# Designing a minibinder for pre-16S rRNA nuclease

This site on the gammaproteobacterial pre-16S rRNA nuclease mixes aromatic and aliphatic side chains with charges and exposed backbone. The chemical problem is to cover greasy surface while compensating polar groups for the water they lose. All structures and binding effects described here come from computational prediction, not laboratory measurement.

Target: MGWFRQQQVKVLGKEAKVVLSLDYGTKNIGICVAETYTGQTKPLPVIENNSALFGKLNELLEDWKPSLVLIGIPPKIKEDFRDGLIRTKNYFVKELNMKVIEINEDFTSQGLDKDKKKYMKDSYSAELIFQDWFNNKDG

Starting binder: SEEEEELIEAFEEAMEAFLEAGSVFDDAMEAGEKLSKSERKTFVRRYKAFEKAALKSPSSEDRAIFIAFKFVGDKALEIIEEQDEEDAQ

Predicted complex (target, then binder):
């Protein structure tokens, strides 16, 4: 059976939702959108972590209308990193009324391709965050 | 609203047209044949229209459906580009 016919059987007539996955960083935030039925992903260009961040997050939510946000939490983070991450999470929760799930990251299990372009590097990390959640959400 | 219903209908039409082009692609690959130049142009146009309609739709499910087809759509584009290059030689 061909590629499109196989995917059509998996997807159509099923309930699927958009998930936004974030790899927070002090300089850049990795971004990936994904769908919850087959687990397909679309990594997006990273967003700079500057004064325009929340405006760009608003645009992203308008474009993709996710029903859920995932944010990766590294195992050990400094206070200023934690403060920035909490502010970003609170923006989603308090200002945008989004459901947010924190995903603990295990950097020793990540295998990023070194040949990937730098401007997408953190977005591939956001893809791994989604894949971890997706593979474990049903137990 | 009427405007939202029109955008959802436009997505469904674009999705159906894209899936028809996908079926043509599947038939060619199963037969071990190249797509015609017309079929390749149709696929590219309909894939672009599918994405555009998904982003315009008020339905987040429509975006999820597009994402679910993104990988196979991009892989098909790679093959189509190879066939275009073969014809140009």
């Amino acid at each position: 059976m061909g590629w499109f016919r196989q995917q059509q059987v998996k997807v159509l007539g099923k309930e699927a939702k958009v998930v936004l996955s974030l790899d927070y960083g002090t300089k850049n935030i990795g971004i990936c959108v994904a769908e919850t039925y087959t687990g397909q992903t679309k990594p997006l260009p990273v967003i700079e972590n500057n004064s325009a961040l929340f405006g760009k997050l608003n645009e992203l939510l308008e474009d993709w209308k996710p029903s859920l946000v995932l944010i990766g939490i590294p195992p050990k983070i400094k206070e200023d990193f934690r403060d920035g991450l909490i502010r970003t999470k609170n923006y989603f929760v308090k200002e945008l009324n989004m459901k947010v799930i924190e995903i603990n990251e295990d950097f020793t299990s990540q295998g990023l391709d070194k040949d990937k372009k730098k401007y997408m590097k953190d977005s591939y990390s956001a893809e791994l965050i989604f894949q971890d959640w997706f593979n474990n959400k049903d137990g | 609203s009427e405007e939202e219903e029109e955008l959802i209908e436009a997505f469904e039409e674009a999705m159906e047209a894209f899936l028809e082009a996908g079926s043509v692609f599947d038939d060619a690959m199963e037969a071990g044949e190249k797509l015609s130049k017309s079929e390749r142009k149709t696929f590219v146009r309909r894939y672009k229209a599918f994405e555009k309609a998904a982003l315009k739709s008020p339905s987040s499910e429509d975006r999820a459906i597009f994402i679910a087809f993104k990988f196979v759509g991009d892989k098909a584009l790679e093959i189509i580009e190879e066939q275009d290059e073969e014809d140009a030689q």

The binder has 89 residues and three helices. Each step edits the reference, the best design so far. Residues belong to the binder unless marked as the target's.

## Step 1

Problem: Asp26 hydrogen-bonds to the backbone of target Trp3, Phe4 and Arg5. Both it and Asp27 form salt bridges with target Arg5, while Glu51 grazes target Lys42. Suppose we put tyrosine in place of Asp26, glutamate in place of Asp27 and aspartate in place of Glu51. Is that an upgrade?

Solution: No, a predicted downgrade, so the reference stays. The variant cannot be placed reliably, making lost backbone bonds only a possible explanation.

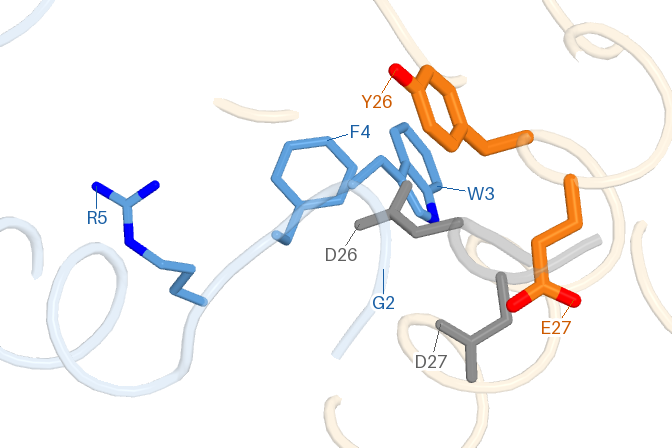
Tyrosine at 26 and glutamate at 27 beside target Trp3, Phe4 and Arg5, with old side chains gray, new ones orange and target residues blue. In every panel, a dashed line is a polar contact in that particular model; the text follows the consensus of the predictions, so the two can differ.

## Step 2

Problem: On helix 3, Arg63 bonds to the backbone of target Asp63, near target Lys65. Ala68 meets target Gln7, Val11 and Glu35, and Phe71 skims target Gln40. Would lysine in place of Arg63, serine in place of Ala68 and lysine in place of Phe71 help or hurt?

Solution: They help greatly in the prediction, and all are kept. Contacts change little, but Lys63 retains the backbone bond without crowding the positive charge of target Lys65. Reduced repulsion may contribute, though no edit is tested alone.

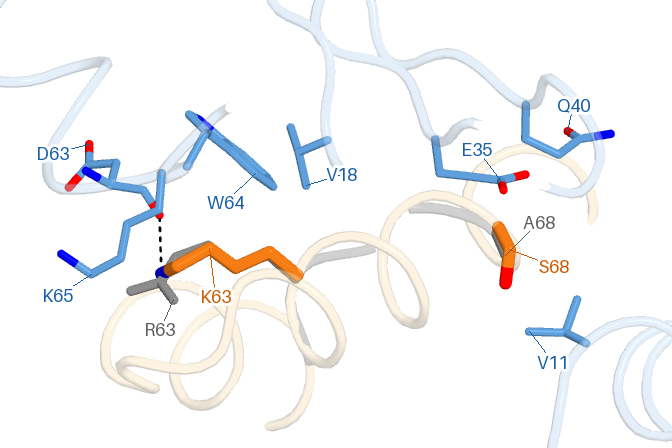
Lysine at 63 and serine at 68, with target Val11, Glu35, Asp63 and Lys65.

## Step 3

Problem: On helix 1, Asp26 bonds to the backbone at the start of the target's first helix. What's the verdict on valine in place of Asp26?

Solution: Unfavourable, with weaker predicted binding, so aspartate stays. Valine touches only target Trp3, and the binder shifts. Backbone NH groups at a helix's start need acceptors, which probably explains the preference for a carboxylate cap.

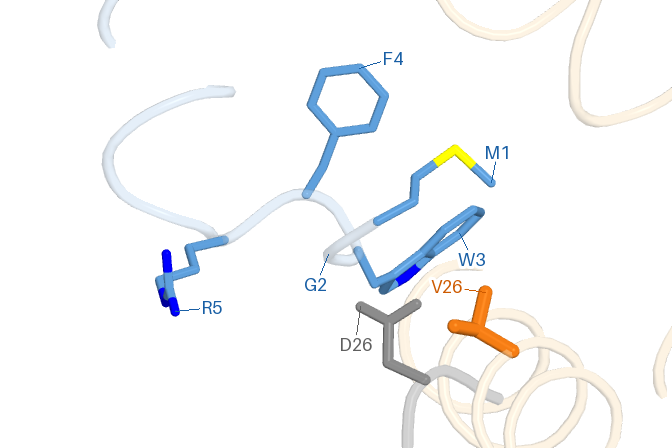
Valine at 26 beside target Gly2 through Arg5.

## Step 4

Problem: Ser68 lies against target Val11 and Glu35, its backbone bonding to target Gln7. Val72 touches target Trp3 and Phe4. Would tryptophan in place of Ser68 and tyrosine in place of Val72 be an upgrade?

Solution: No, a computed downgrade, and neither is kept. Tyr72 retains both aromatic neighbours. Trp68 reaches target Leu12, Thr38 and Gln40 but leaves target Gln7 and Val11. Helix 1 contacts also rearrange, suggesting that the bulk disturbs the fit.

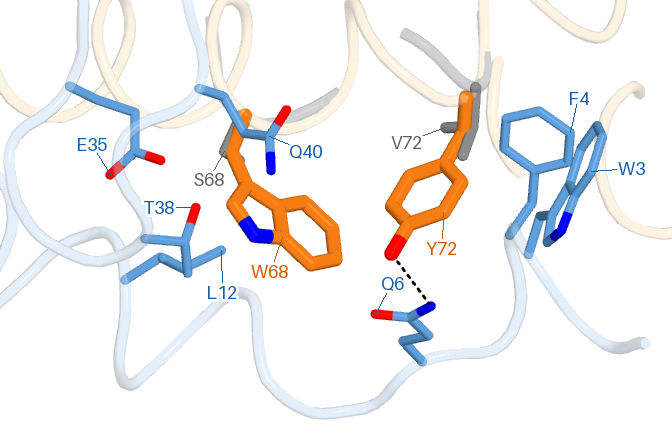
Tryptophan at 68 and tyrosine at 72, with target Trp3, Phe4, Glu35 and Thr38.

## Step 5

Problem: Leu19, on helix 1, rests against target Gln8. Would methionine in place of Leu19 help or hurt?

Solution: Neither, really: predicted binding is about the same, and leucine stays. Methionine only brushes target Gln8, and Val72 loses target Trp3. These contacts apparently tolerate some loosening.

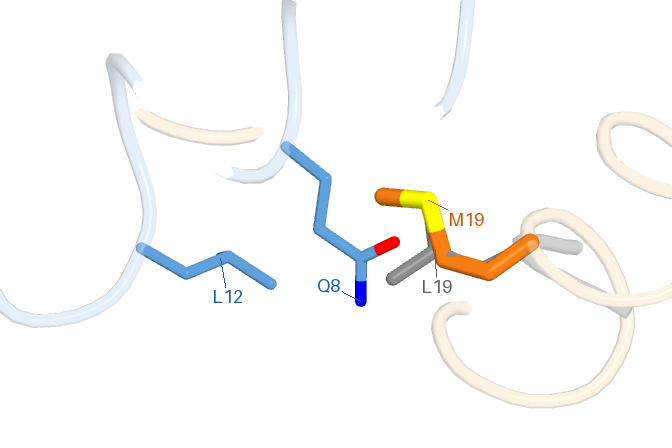
Methionine at 19 near target Gln8 and Leu12.

## Step 6

Problem: Leu19 touches target Gln8. On helix 2, Glu51 now pairs with target Lys42, and Leu55 meets target Asp63 and Trp64. What's the verdict on lysine in place of Leu19, proline in place of Glu51 and alanine in place of Leu55?

Solution: Unfavourable, with much weaker predicted binding. The reference stands. Lys19 still reaches target Gln8, but both helix 2 positions lose their partners. Lost charge pairing and packing may be responsible, and proline can also distort a helix.

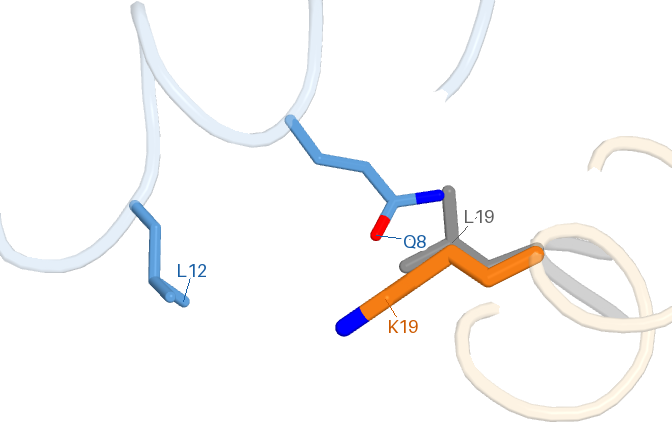
Lysine at 19 near target Gln8 and Leu12.

## Step 7

Problem: Glu30 bonds to target Gly2 and Arg5, Glu51 to target Lys42, and Lys63 to the backbone of target Asp63. Suppose we put glutamine in place of Glu30, aspartate in place of Glu51 and leucine in place of Lys63. An upgrade?

Solution: No, a large predicted downgrade, and all are dropped. Those polar bonds disappear, although Leu63 still touches target Trp64 and Lys65. Any edit could matter: glutamine lacks charge, aspartate has less reach, and leucine's side chain cannot hydrogen-bond.

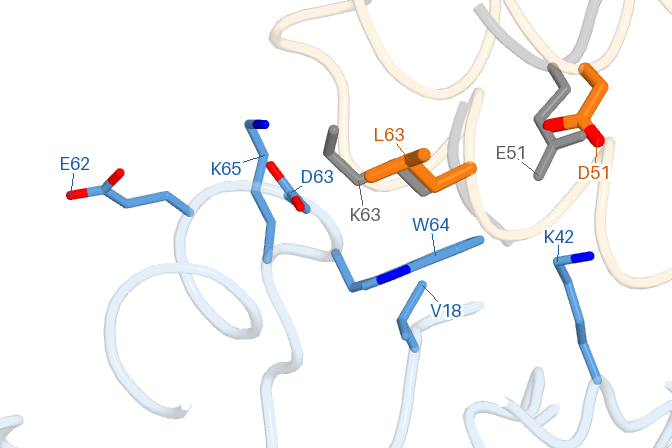
Leucine at 63 and aspartate at 51, with target Lys42, Asp63 and Trp64.

## Step 8

Problem: Ser23 hydrogen-bonds to target Arg5, Asp26 caps the target helix, and Glu61 skims the target's Lys14–Ala16 loop. Would arginine in place of Ser23, leucine in place of Asp26 and aspartate in place of Glu61 help or hurt?

Solution: They hurt predicted binding badly and are discarded. Leu26 touches target Trp3 and Phe4 without capping them, while Arg23 and Asp61 make only glancing contact. Losing the bonds around target Arg5 is a likely cause.

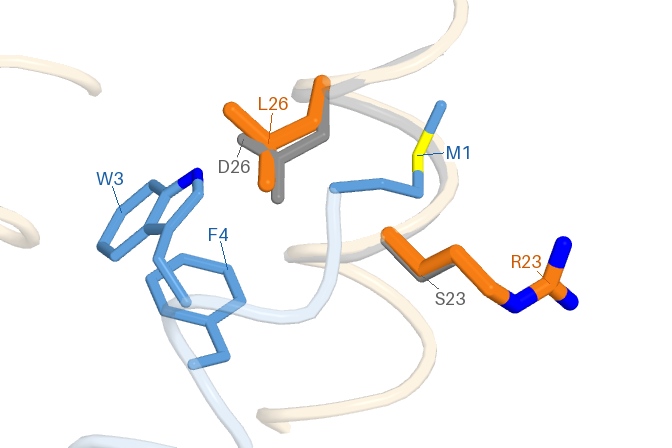
Leucine at 26 and arginine at 23 near target Trp3 and Phe4, with the old binder overlaid on the new pose.

## Step 9

Problem: Lys63 bonds to the backbone of target Asp63 and lies along target Trp64 and Lys65. What's the verdict on methionine in place of Lys63?

Solution: Strongly unfavourable for predicted binding, so lysine stays. No dependable arrangement emerges to show new contacts. Methionine is similarly long and flexible, which suggests that lysine's charged, hydrogen-bonding tip is what matters.

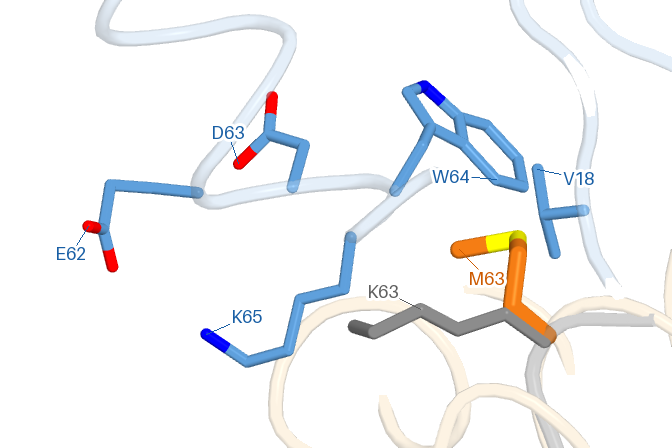
Methionine at 63, overlaid on the earlier design's pose, near target Asp63, Trp64 and Lys65.

## Step 10

Problem: Glu61, early in helix 3, makes scant contact with target Lys14, Glu15 and Ala16. Suppose we put glutamine in place of Glu61. Is that an upgrade?

Solution: Yes, a predicted upgrade, and it becomes the reference. Gln61 hydrogen-bonds to the backbone of target Lys14 and Ala16 and rests against target Glu15. An amide both donates and accepts hydrogen bonds, which probably suits this loop, and neutrality may ease repulsion from target Glu15.

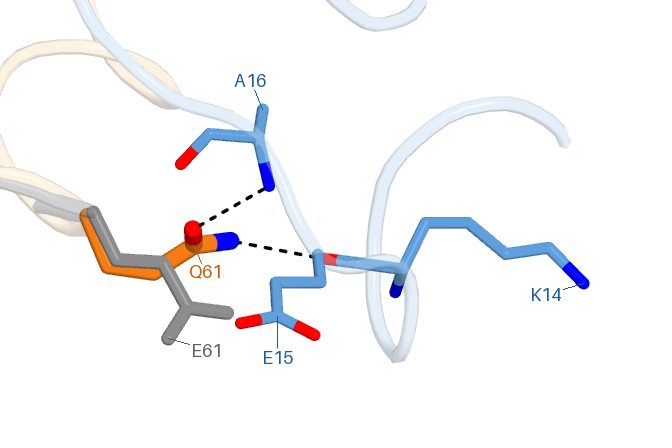
Glutamine at 61 beside target Lys14, Glu15 and Ala16.

## Step 11

Problem: Asp26 bonds to the backbone of target Trp3, Phe4 and Arg5, while Lys71 grazes target Gln40. Would glutamate in place of Asp26 and alanine in place of Lys71 help or hurt?

Solution: They hurt modelled binding, and neither is kept. Ala71 remains peripheral, Glu26 misses the bond to target Trp3, and Glu30 loses its polar bonds. The longer carboxylate may fit less well, though the alanine could also contribute.

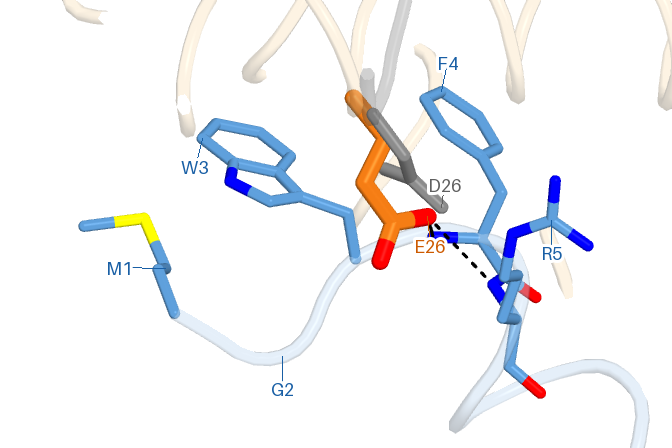
Glutamate at 26 beside target Gly2 through Arg5.

## Step 12

Problem: On helix 3, Lys70 presses against the like-charged target Lys42, and Val72 touches target Trp3 and Phe4. What's the verdict on serine in place of Lys70 and leucine in place of Val72?

Solution: Favourable: predicted binding improves, and both carry forward. Ser70 meets target Lys42 without repulsion, and Leu72 additionally reaches target Gln7. Nearby, Phe69 gains target Phe4, and Lys71 pairs with target Glu127. Charge relief, fuller packing or both may explain the gain.

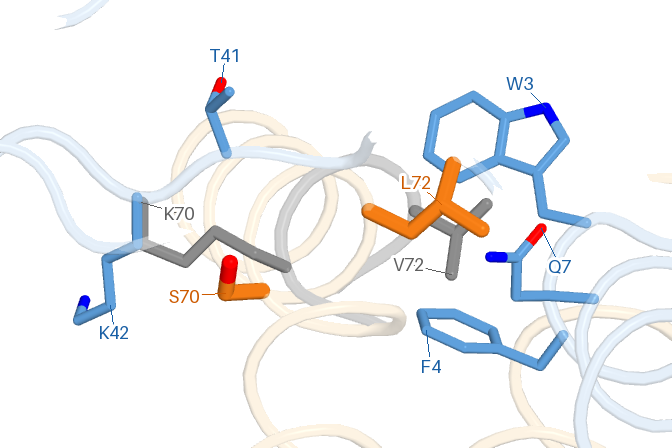
Leucine at 72 and serine at 70, with target Trp3, Phe4, Gln7 and Lys42.

## Step 13

Problem: Lys63 bonds to the backbone of target Asp63, and Phe69 nestles against target Phe4, Gln7 and Gln8. Would tyrosine in place of Lys63 and glutamate in place of Phe69 be an upgrade?

Solution: No, a steep computed downgrade, so the reference holds. Tyr63 touches target Val18 and Trp64 and trades its backbone bond for one to target Lys65. Glu69 hardly engages. Both the lost backbone bond and the lost aromatic packing are plausible causes.

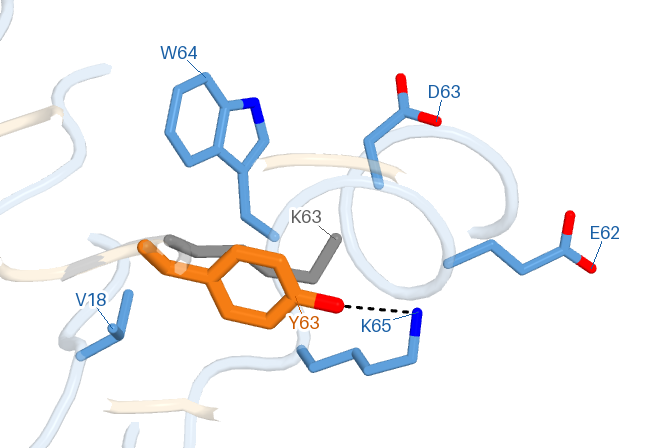
Tyrosine at 63 near target Val18, Asp63, Trp64 and Lys65.

## Step 14

Problem: Asp26 caps the target helix, while Phe69 and Leu72 both contact target Phe4 and Gln7. Would glutamate in place of Asp26, with methionine in place of both Phe69 and Leu72, help or hurt?

Solution: They hurt predicted binding and are dropped. Glu26 misses the backbone of target Arg5, and both methionines keep target Phe4 but lose target Gln7. As in step 11, glutamate forms an incomplete cap, though its share of the cost is unknown.

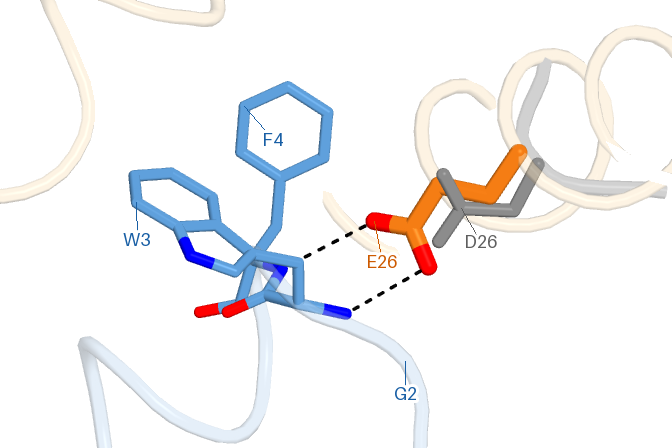
Glutamate at 26 near target Gly2, Trp3 and Phe4, with the old binder overlaid on the new pose.

## Step 15

Problem: Asp27 pairs with target Arg5, loop residue Pro58 brushes target Lys65, and Gln61 bonds to target Lys14 and Ala16. What's the verdict on tryptophan in place of both Asp27 and Gln61, with glutamine in place of Pro58?

Solution: Unfavourable, with weaker expected binding, so none is kept. Gln58 stays marginal, and Trp61 bonds to target Lys14 but not target Ala16. Position 27 and Ser23 lose their bonds to target Arg5. The added rings apparently cannot repay these polar losses.

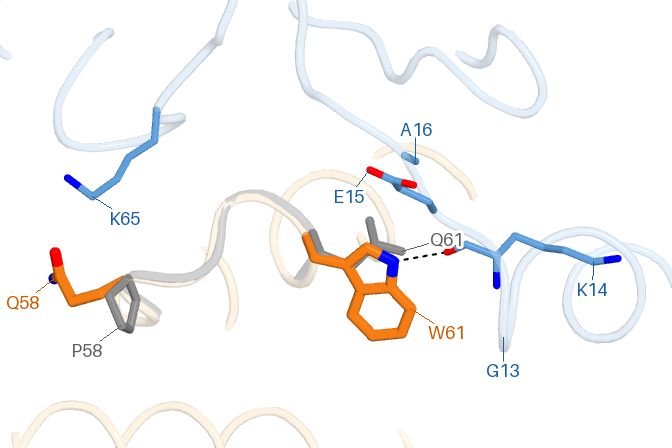
Tryptophan at 61 and glutamine at 58, with target Lys14, Glu15, Ala16 and Lys65.

## Step 16

Problem: Met15 touches target Leu12, Glu30 bonds to target Gly2 and Arg5, and Ala64 meets target Ala16. Suppose we put tyrosine in place of Met15, tryptophan in place of Glu30 and asparagine in place of Ala64. An upgrade?

Solution: No, a large predicted downgrade, and the reference stays. Asn64 gains bonds to the backbone of target Ala16 and Val18, but both aromatics scarcely reach the target. Losses around target Gly2, Arg5 and Leu12 probably outweigh the new bonds.

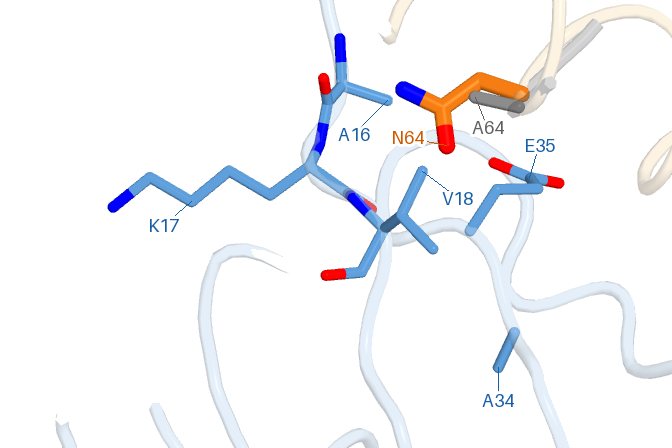
Asparagine at 64 near target Ala16, Val18 and Glu35.

## What this target wants

The best design comes from step 12 and includes the edits of steps 2 and 10. Carrying Gln61, Lys63, Ser68, Ser70, Lys71 and Leu72, it is predicted to bind far better than the start.

Final binder: SEEEEELIEAFEEAMEAFLEAGSVFDDAMEAGEKLSKSERKTFVRRYKAFEKAALKSPSSQDKAIFISFSKLGDKALEIIEEQDEEDAQ

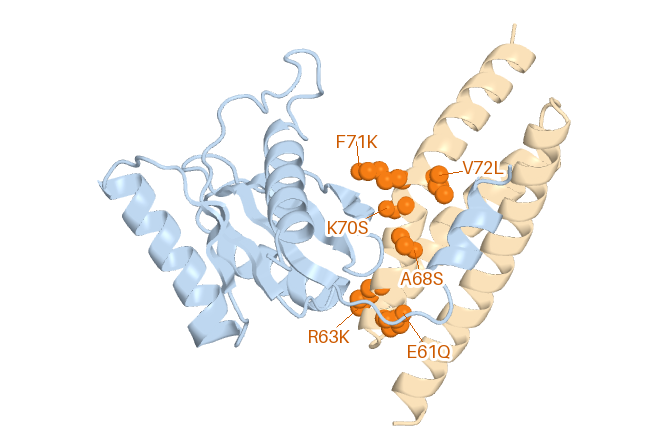
The final complex, with the target pale blue, the binder pale orange and side chains that differ from the start as orange spheres.

The predictions favor polar side chains matched to the target's backbone: aspartate at 26 to cap the helix, glutamine at 61 for the loop, and lysine at 63 for target Asp63. Single edits support each choice.

The remaining evidence comes from grouped edits and modelled contacts. Ser23, Asp27 and Glu30 surround target Arg5. Glu51 and neutral Ser70 suit target Lys42, and Lys71 reaches target Thr41 and Glu127. Phe18, Phe25, Phe69 and Leu72 supply hydrophobic cover around target Trp3 and Phe4, while Met15 and Ile65 meet target Leu12. Ile67, never edited, sits against the target's strands.

The predictions favor keeping this packing and avoiding hydrophobic replacements at 26 and 63. More tentatively, they discourage a longer acid at 26, positive charge beside target Lys42, proline within helix 2, and large rings at 68 and 72 together.